# Designing a minibinder for a winged helix-turn-helix protein

How does a small protein hold a surface rich in arginine and lysine? Their charged tips need water or polar partners, while their carbon stems and hydrophobic neighbours can be buried. Our target, a winged helix-turn-helix domain-containing protein from Burkholderiales, poses this problem.

Target sequence: MATITKKAAILAALHKRSLNRFEAERIGDHCLHSTISELRNDGHSITSSWETVPNRFDGETRVKRYFLLRGAR

Starting binder, 91 residues: MSLIEQFLKKYGLENLYEIKRKYGDNGSQKAEDLAIEFVKEKAKEEGISEDSEEYTEMLTDLTTDIIYILNPGIDPDDPDDEEYEFVKKNQ

Every structure and outcome here is computed, not measured. Each candidate changes the working design, the best binder so far, and is compared with it.

## Candidate 1

Q: Binder loop residue D25 forms a salt bridge with target R62, and N26, in binder helix 3, hydrogen-bonds to target T52's backbone. Should D to E at position 25 with N to Y at position 26 be considered a gain-of-binding variant?

A: No, it loses predicted binding. Y26 keeps the hydrogen bond, but E25 only grazes target T52 and the binder shifts. The lost salt bridge may contribute.

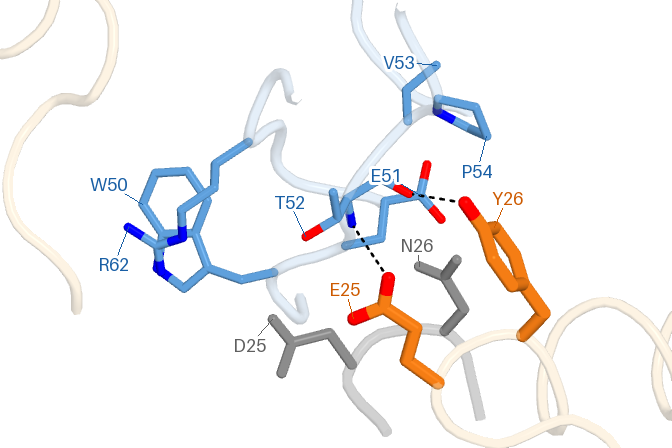
D to E at position 25 and N to Y at position 26, old side chains gray and new orange, with target residues including T52 and R62 in blue. Here and below, any dashes link polar atoms that lie close in one sampled model; some don't hold up in repeat predictions, and the text doesn't count them.

## Candidate 2

Q: D61, in binder helix 4, lies against target R70 and pairs with its charge. Is D to S at position 61 something I'd regret ordering?

A: Not really; predicted binding is about unchanged. Serine hardly reaches R70, so this salt bridge seems dispensable. The working design keeps D61.

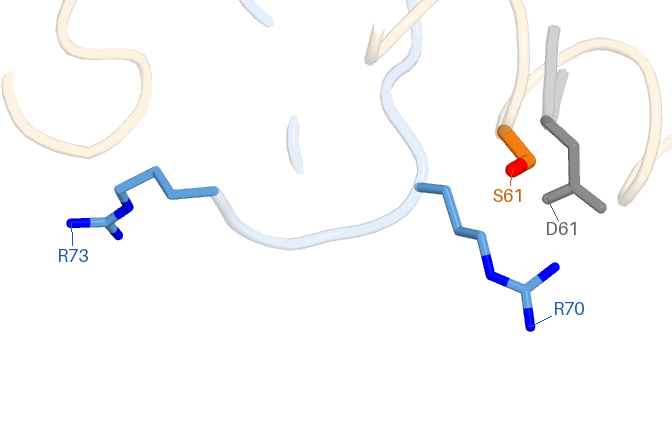
D to S at position 61, with target R70 and R73.

## Candidate 3

Q: Binder Q29 in helix 3 touches target R65, and binder L59 in helix 4 touches target K16. Could Q to S at position 29 with L to F at position 59 cost some grip?

A: No, the modelled grip tightens, and both changes carry forward. The binder repositions, with S29 still against R65 and F59 spanning target H15, K16 and R17. The broad ring plausibly covers more surface, though this candidate cannot apportion credit.

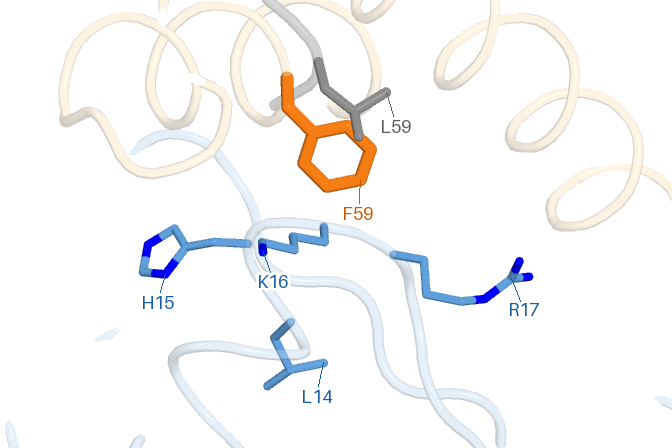
L to F at position 59, with target L14, H15, K16 and R17.

## Candidate 4

Q: Binder loop residue I74 rests on T47 in a target strand. So if I introduce I to L at position 74, does binding go down?

A: No, it is predicted to hold roughly steady. Leucine, similarly sized and nonpolar, also rests on T47. I74 stays.

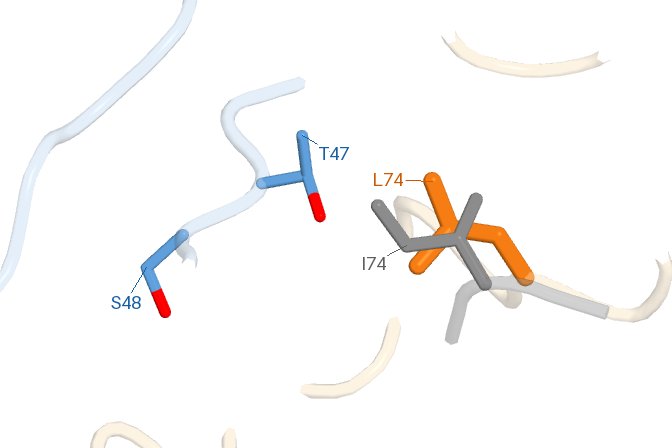
I to L at position 74, with target T47 and S48.

## Candidate 5

Q: Binder S29 sits against target R65. Should the reversal, S to Q at position 29, count as a gain-of-binding variant?

A: No, it loses much of its predicted binding. Glutamine adds a hydrogen bond to R65, but binder N26 releases target T52, and binder S28 and E32 leave target F67. The longer side chain probably keeps helix 3 from seating.

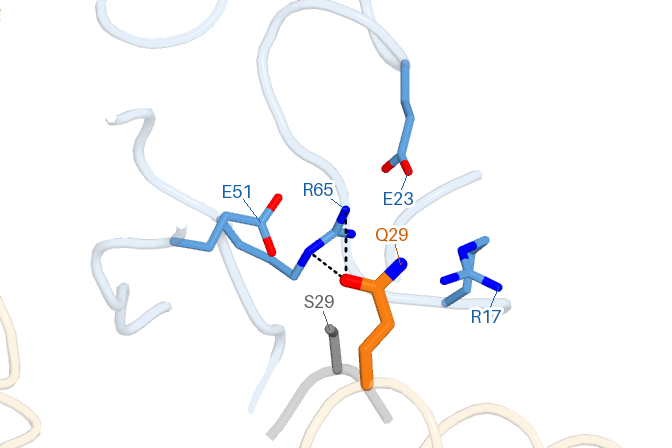
S to Q at position 29, with target R17, E23, E51 and R65.

## Candidate 6

Q: Binder loop residue D78 only brushes target R40 and S48. Would I regret ordering D to P at position 78?

A: No, predicted binding improves, and P78 joins the working design. It nestles against target R40 and T47. The backbones of binder D75 and P76 gain hydrogen bonds to target T47 and S45, and binder D77 pairs with R40. Proline's rigidity may hold the loop in a matching shape.

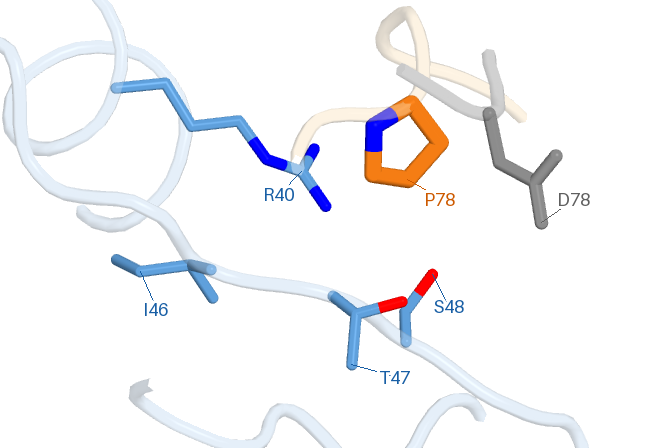
D to P at position 78, with target R40, I46, T47 and S48.

## Candidate 7

Q: Binder T56 in helix 4 meets target H15, while binder I74 meets target T47. Could T to A at position 56 with I to L at position 74 cost some grip?

A: Yes, the predicted grip loosens greatly, leaving no reliable placement. Leucine was tolerated earlier, so suspicion falls on alanine covering less of H15, though the loop has since changed.

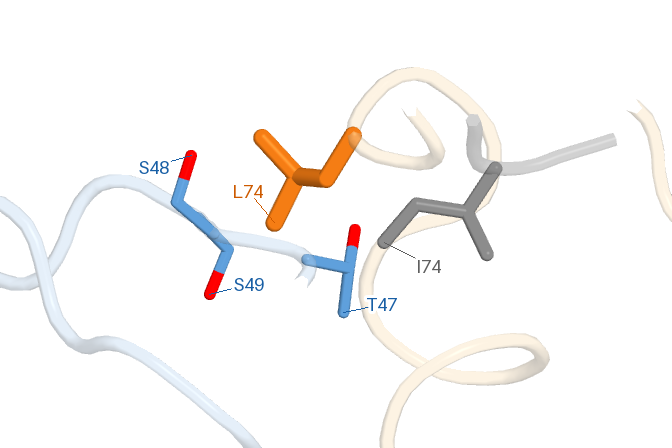
I to L at position 74, overlaid on the earlier pose, with target T47, S48 and S49.

## Candidate 8

Q: Binder E32 in helix 3 pairs with target R17, hydrogen-bonds to target S18 and touches target F67. So if I introduce E to S at position 32, does binding go down?

A: Yes, predicted binding drops. Serine retains only F67, and binder D33 also loses its salt bridge to R17. Glutamate's reach and charge both seem useful.

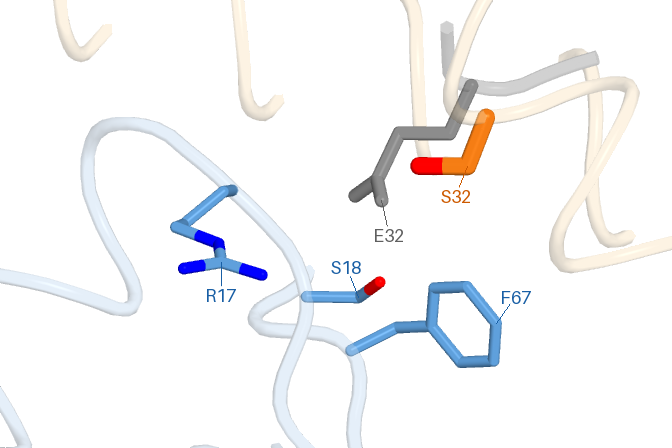
E to S at position 32, with target R17, S18 and F67.

## Candidate 9

Q: Binder S29 touches target R65. Binder loop residue D81 pairs with target K64, and its backbone hydrogen-bonds to target H33. Should S to G at position 29 with D to A at position 81 be considered a gain?

A: No, the predicted loss is large, and the binder's placement becomes uncertain. Glycine may destabilize the helix and alanine cannot form the salt bridge; either could matter.

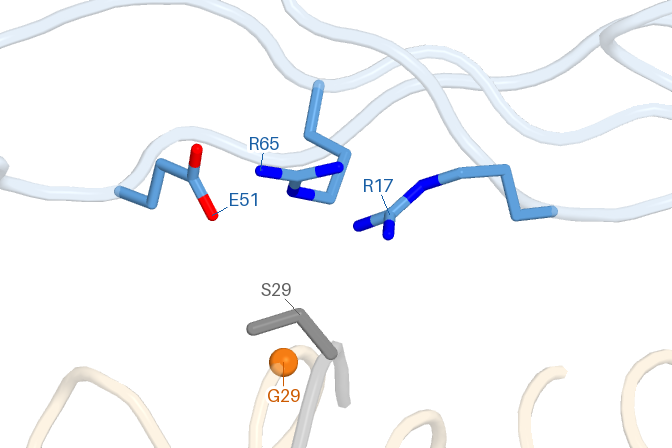
S to G at position 29, with target R17, E51 and R65.

## Candidate 10

Q: Binder S28 in helix 3 leans on target F67. Is S to P at position 28 something I'd regret ordering?

A: Probably; predicted binding gets worse. Proline still touches F67, yet distant binder E83 and Y84 leave target R21, and E83 loses its backbone bond to target K64. The local contacts don't explain this.

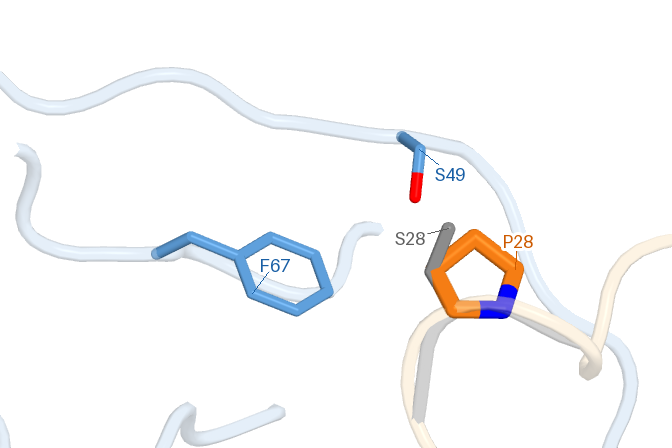
S to P at position 28, with target S49 and F67.

## Candidate 11

Q: Binder S28 touches target F67, while binder T63 in helix 4 skims target L68. Could S to P at position 28 with T to M at position 63 cost some grip?

A: No, the modelled grip stays about as before. Both new residues contact F67, and methionine's long nonpolar chain may offset proline's cost. Neither change is kept.

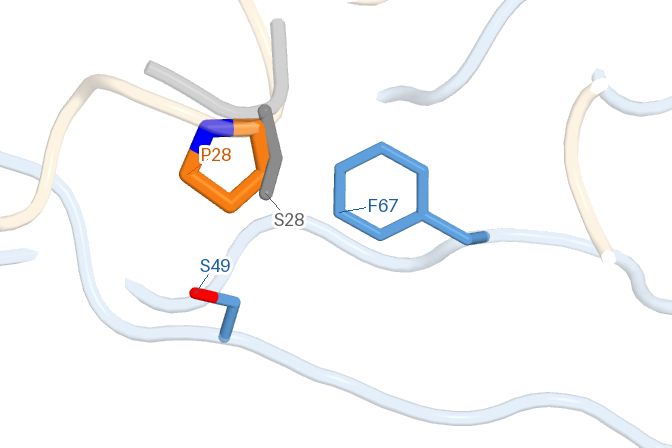
S to P at position 28, beside target S49 and F67.

## Candidate 12

Q: Binder S28 meets target F67, and the backbone of binder loop residue D75 hydrogen-bonds to target T47. So if I introduce S to P at position 28 and D to N at position 75, does binding go down?

A: Yes, it drops sharply in the prediction. The binder shifts, neither new residue holds a stable contact, and the loop loses links to target R40, S45 and T47. The loss exceeds that from proline alone, suggesting asparagine adds harm.

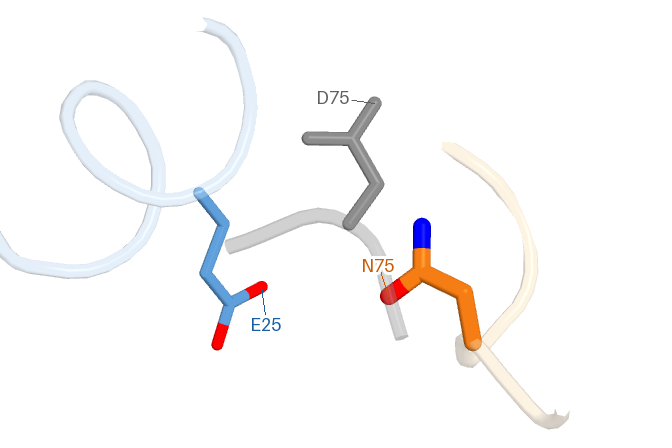
D to N at position 75, with the old binder overlaid on the new pose near target E25.

## Candidate 13

Q: Binder T60 in helix 4 presses against target L68. Should T to V at position 60 be considered a gain-of-binding variant?

A: No, predicted binding falls steeply, and no dependable complex emerges. Valine replaces a hydroxyl with a methyl, so polarity may matter, but the contacts offer no explanation.

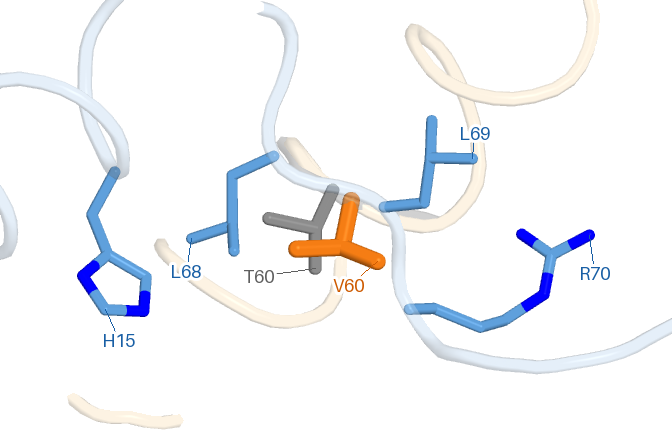
T to V at position 60, overlaid on the earlier pose, with target H15, L68, L69 and R70.

## Candidate 14

Q: Binder I36 in helix 3 touches target R17. Binder loop residue E83 touches target R21 and H33 and shares a backbone hydrogen bond with target K64. Would I regret ordering I to V at position 36 with E to R at position 83?

A: Probably; predicted binding gets far worse, with no trustworthy placement. Arginine may be repelled by R21 and K64, though the smaller valine could also contribute.

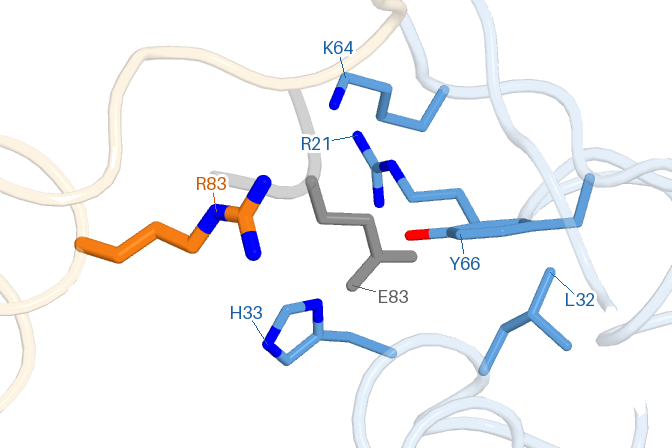
E to R at position 83, overlaid on the earlier pose, with target R21, H33 and K64.

## Candidate 15

Q: Binder P78 rests on target R40 and T47. Binder loop residue V87 touches target E60 and R62, bonding backbone to backbone with E60. Could P to D at position 78 with V to E at position 87 cost some grip?

A: Yes, the predicted grip loosens. The binder moves, and neither new residue stays in contact. Losing proline likely relaxes the loop, while glutamate's own effect is unresolved.

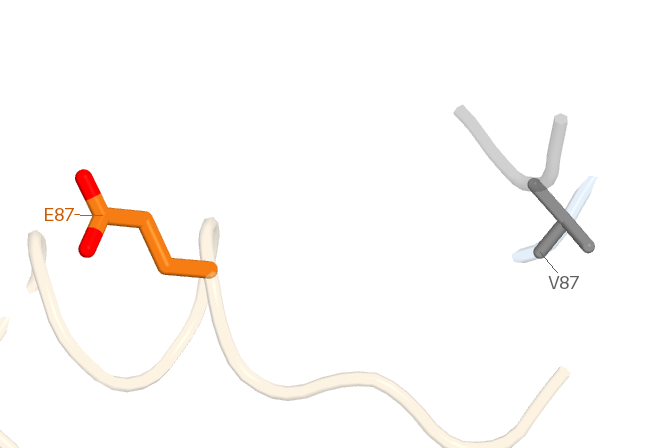
V to E at position 87, with the old binder overlaid on the new pose and no target residue near enough to draw.

## Candidate 16

Q: Binder F59 covers target H15, K16 and R17, while binder E83 engages target R21, H33 and K64. So if I introduce F to V at position 59 and E to R at position 83, does binding go down?

A: Yes, predicted binding drops. In a shifted complex, V59 reaches only K16 and R83 finds no lasting partner. Reduced coverage and charge repulsion are both plausible causes.

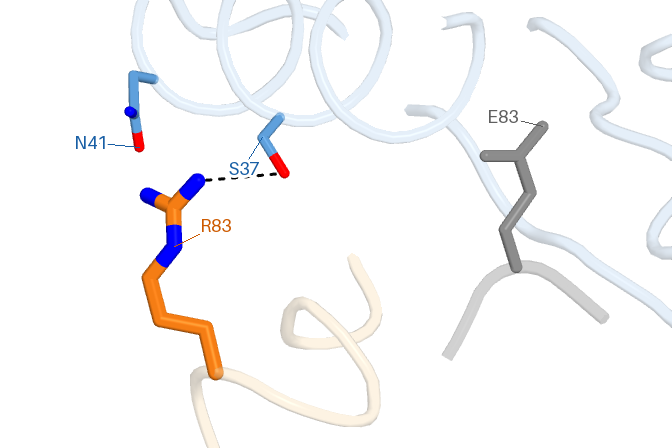
E to R at position 83, with the old binder overlaid on the new pose near target S37 and N41.

## What this target wants

The best design is candidate 6, predicted to bind far better than the start. It carries Q to S at position 29, L to F at position 59 and D to P at position 78.

Final sequence: MSLIEQFLKKYGLENLYEIKRKYGDNGSSKAEDLAIEFVKEKAKEEGISEDSEEYTEMFTDLTTDIIYILNPGIDPDPPDDEEYEFVKKNQ

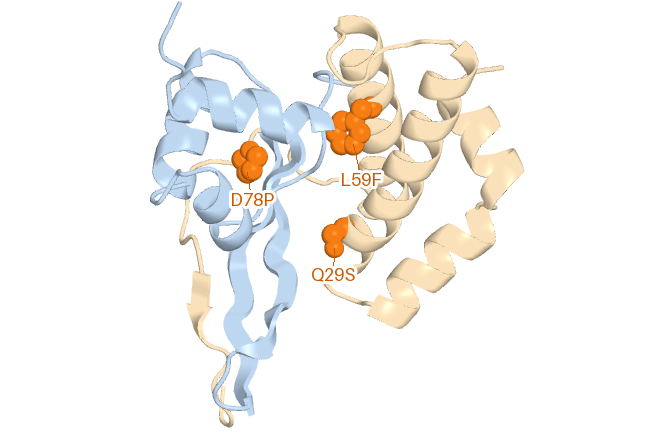
The final complex, target pale blue and binder pale orange, with side chains that differ from the start as orange spheres.

In the binder's helices, the predictions favor small serine at 29 against target R65, glutamate at 32 for target R17 and S18, and threonine at 60 beside target L68. Phenylalanine at 59 and threonine at 56, both against target H15, have support only from paired changes.

Beyond the helices, they favor proline at 78 against target R40 and T47. Acidic binder residues at 77, 80, 81, 83 and 85 meet target R40, K64, R21 and R62, reinforced by backbone hydrogen bonds, though none is tested alone.

Binder positions 61 and 74 tolerate the single changes tried. The predictions argue against glutamine at 29, serine at 32, valine at 60, proline alone at 28 and, less certainly, a positive charge at 83.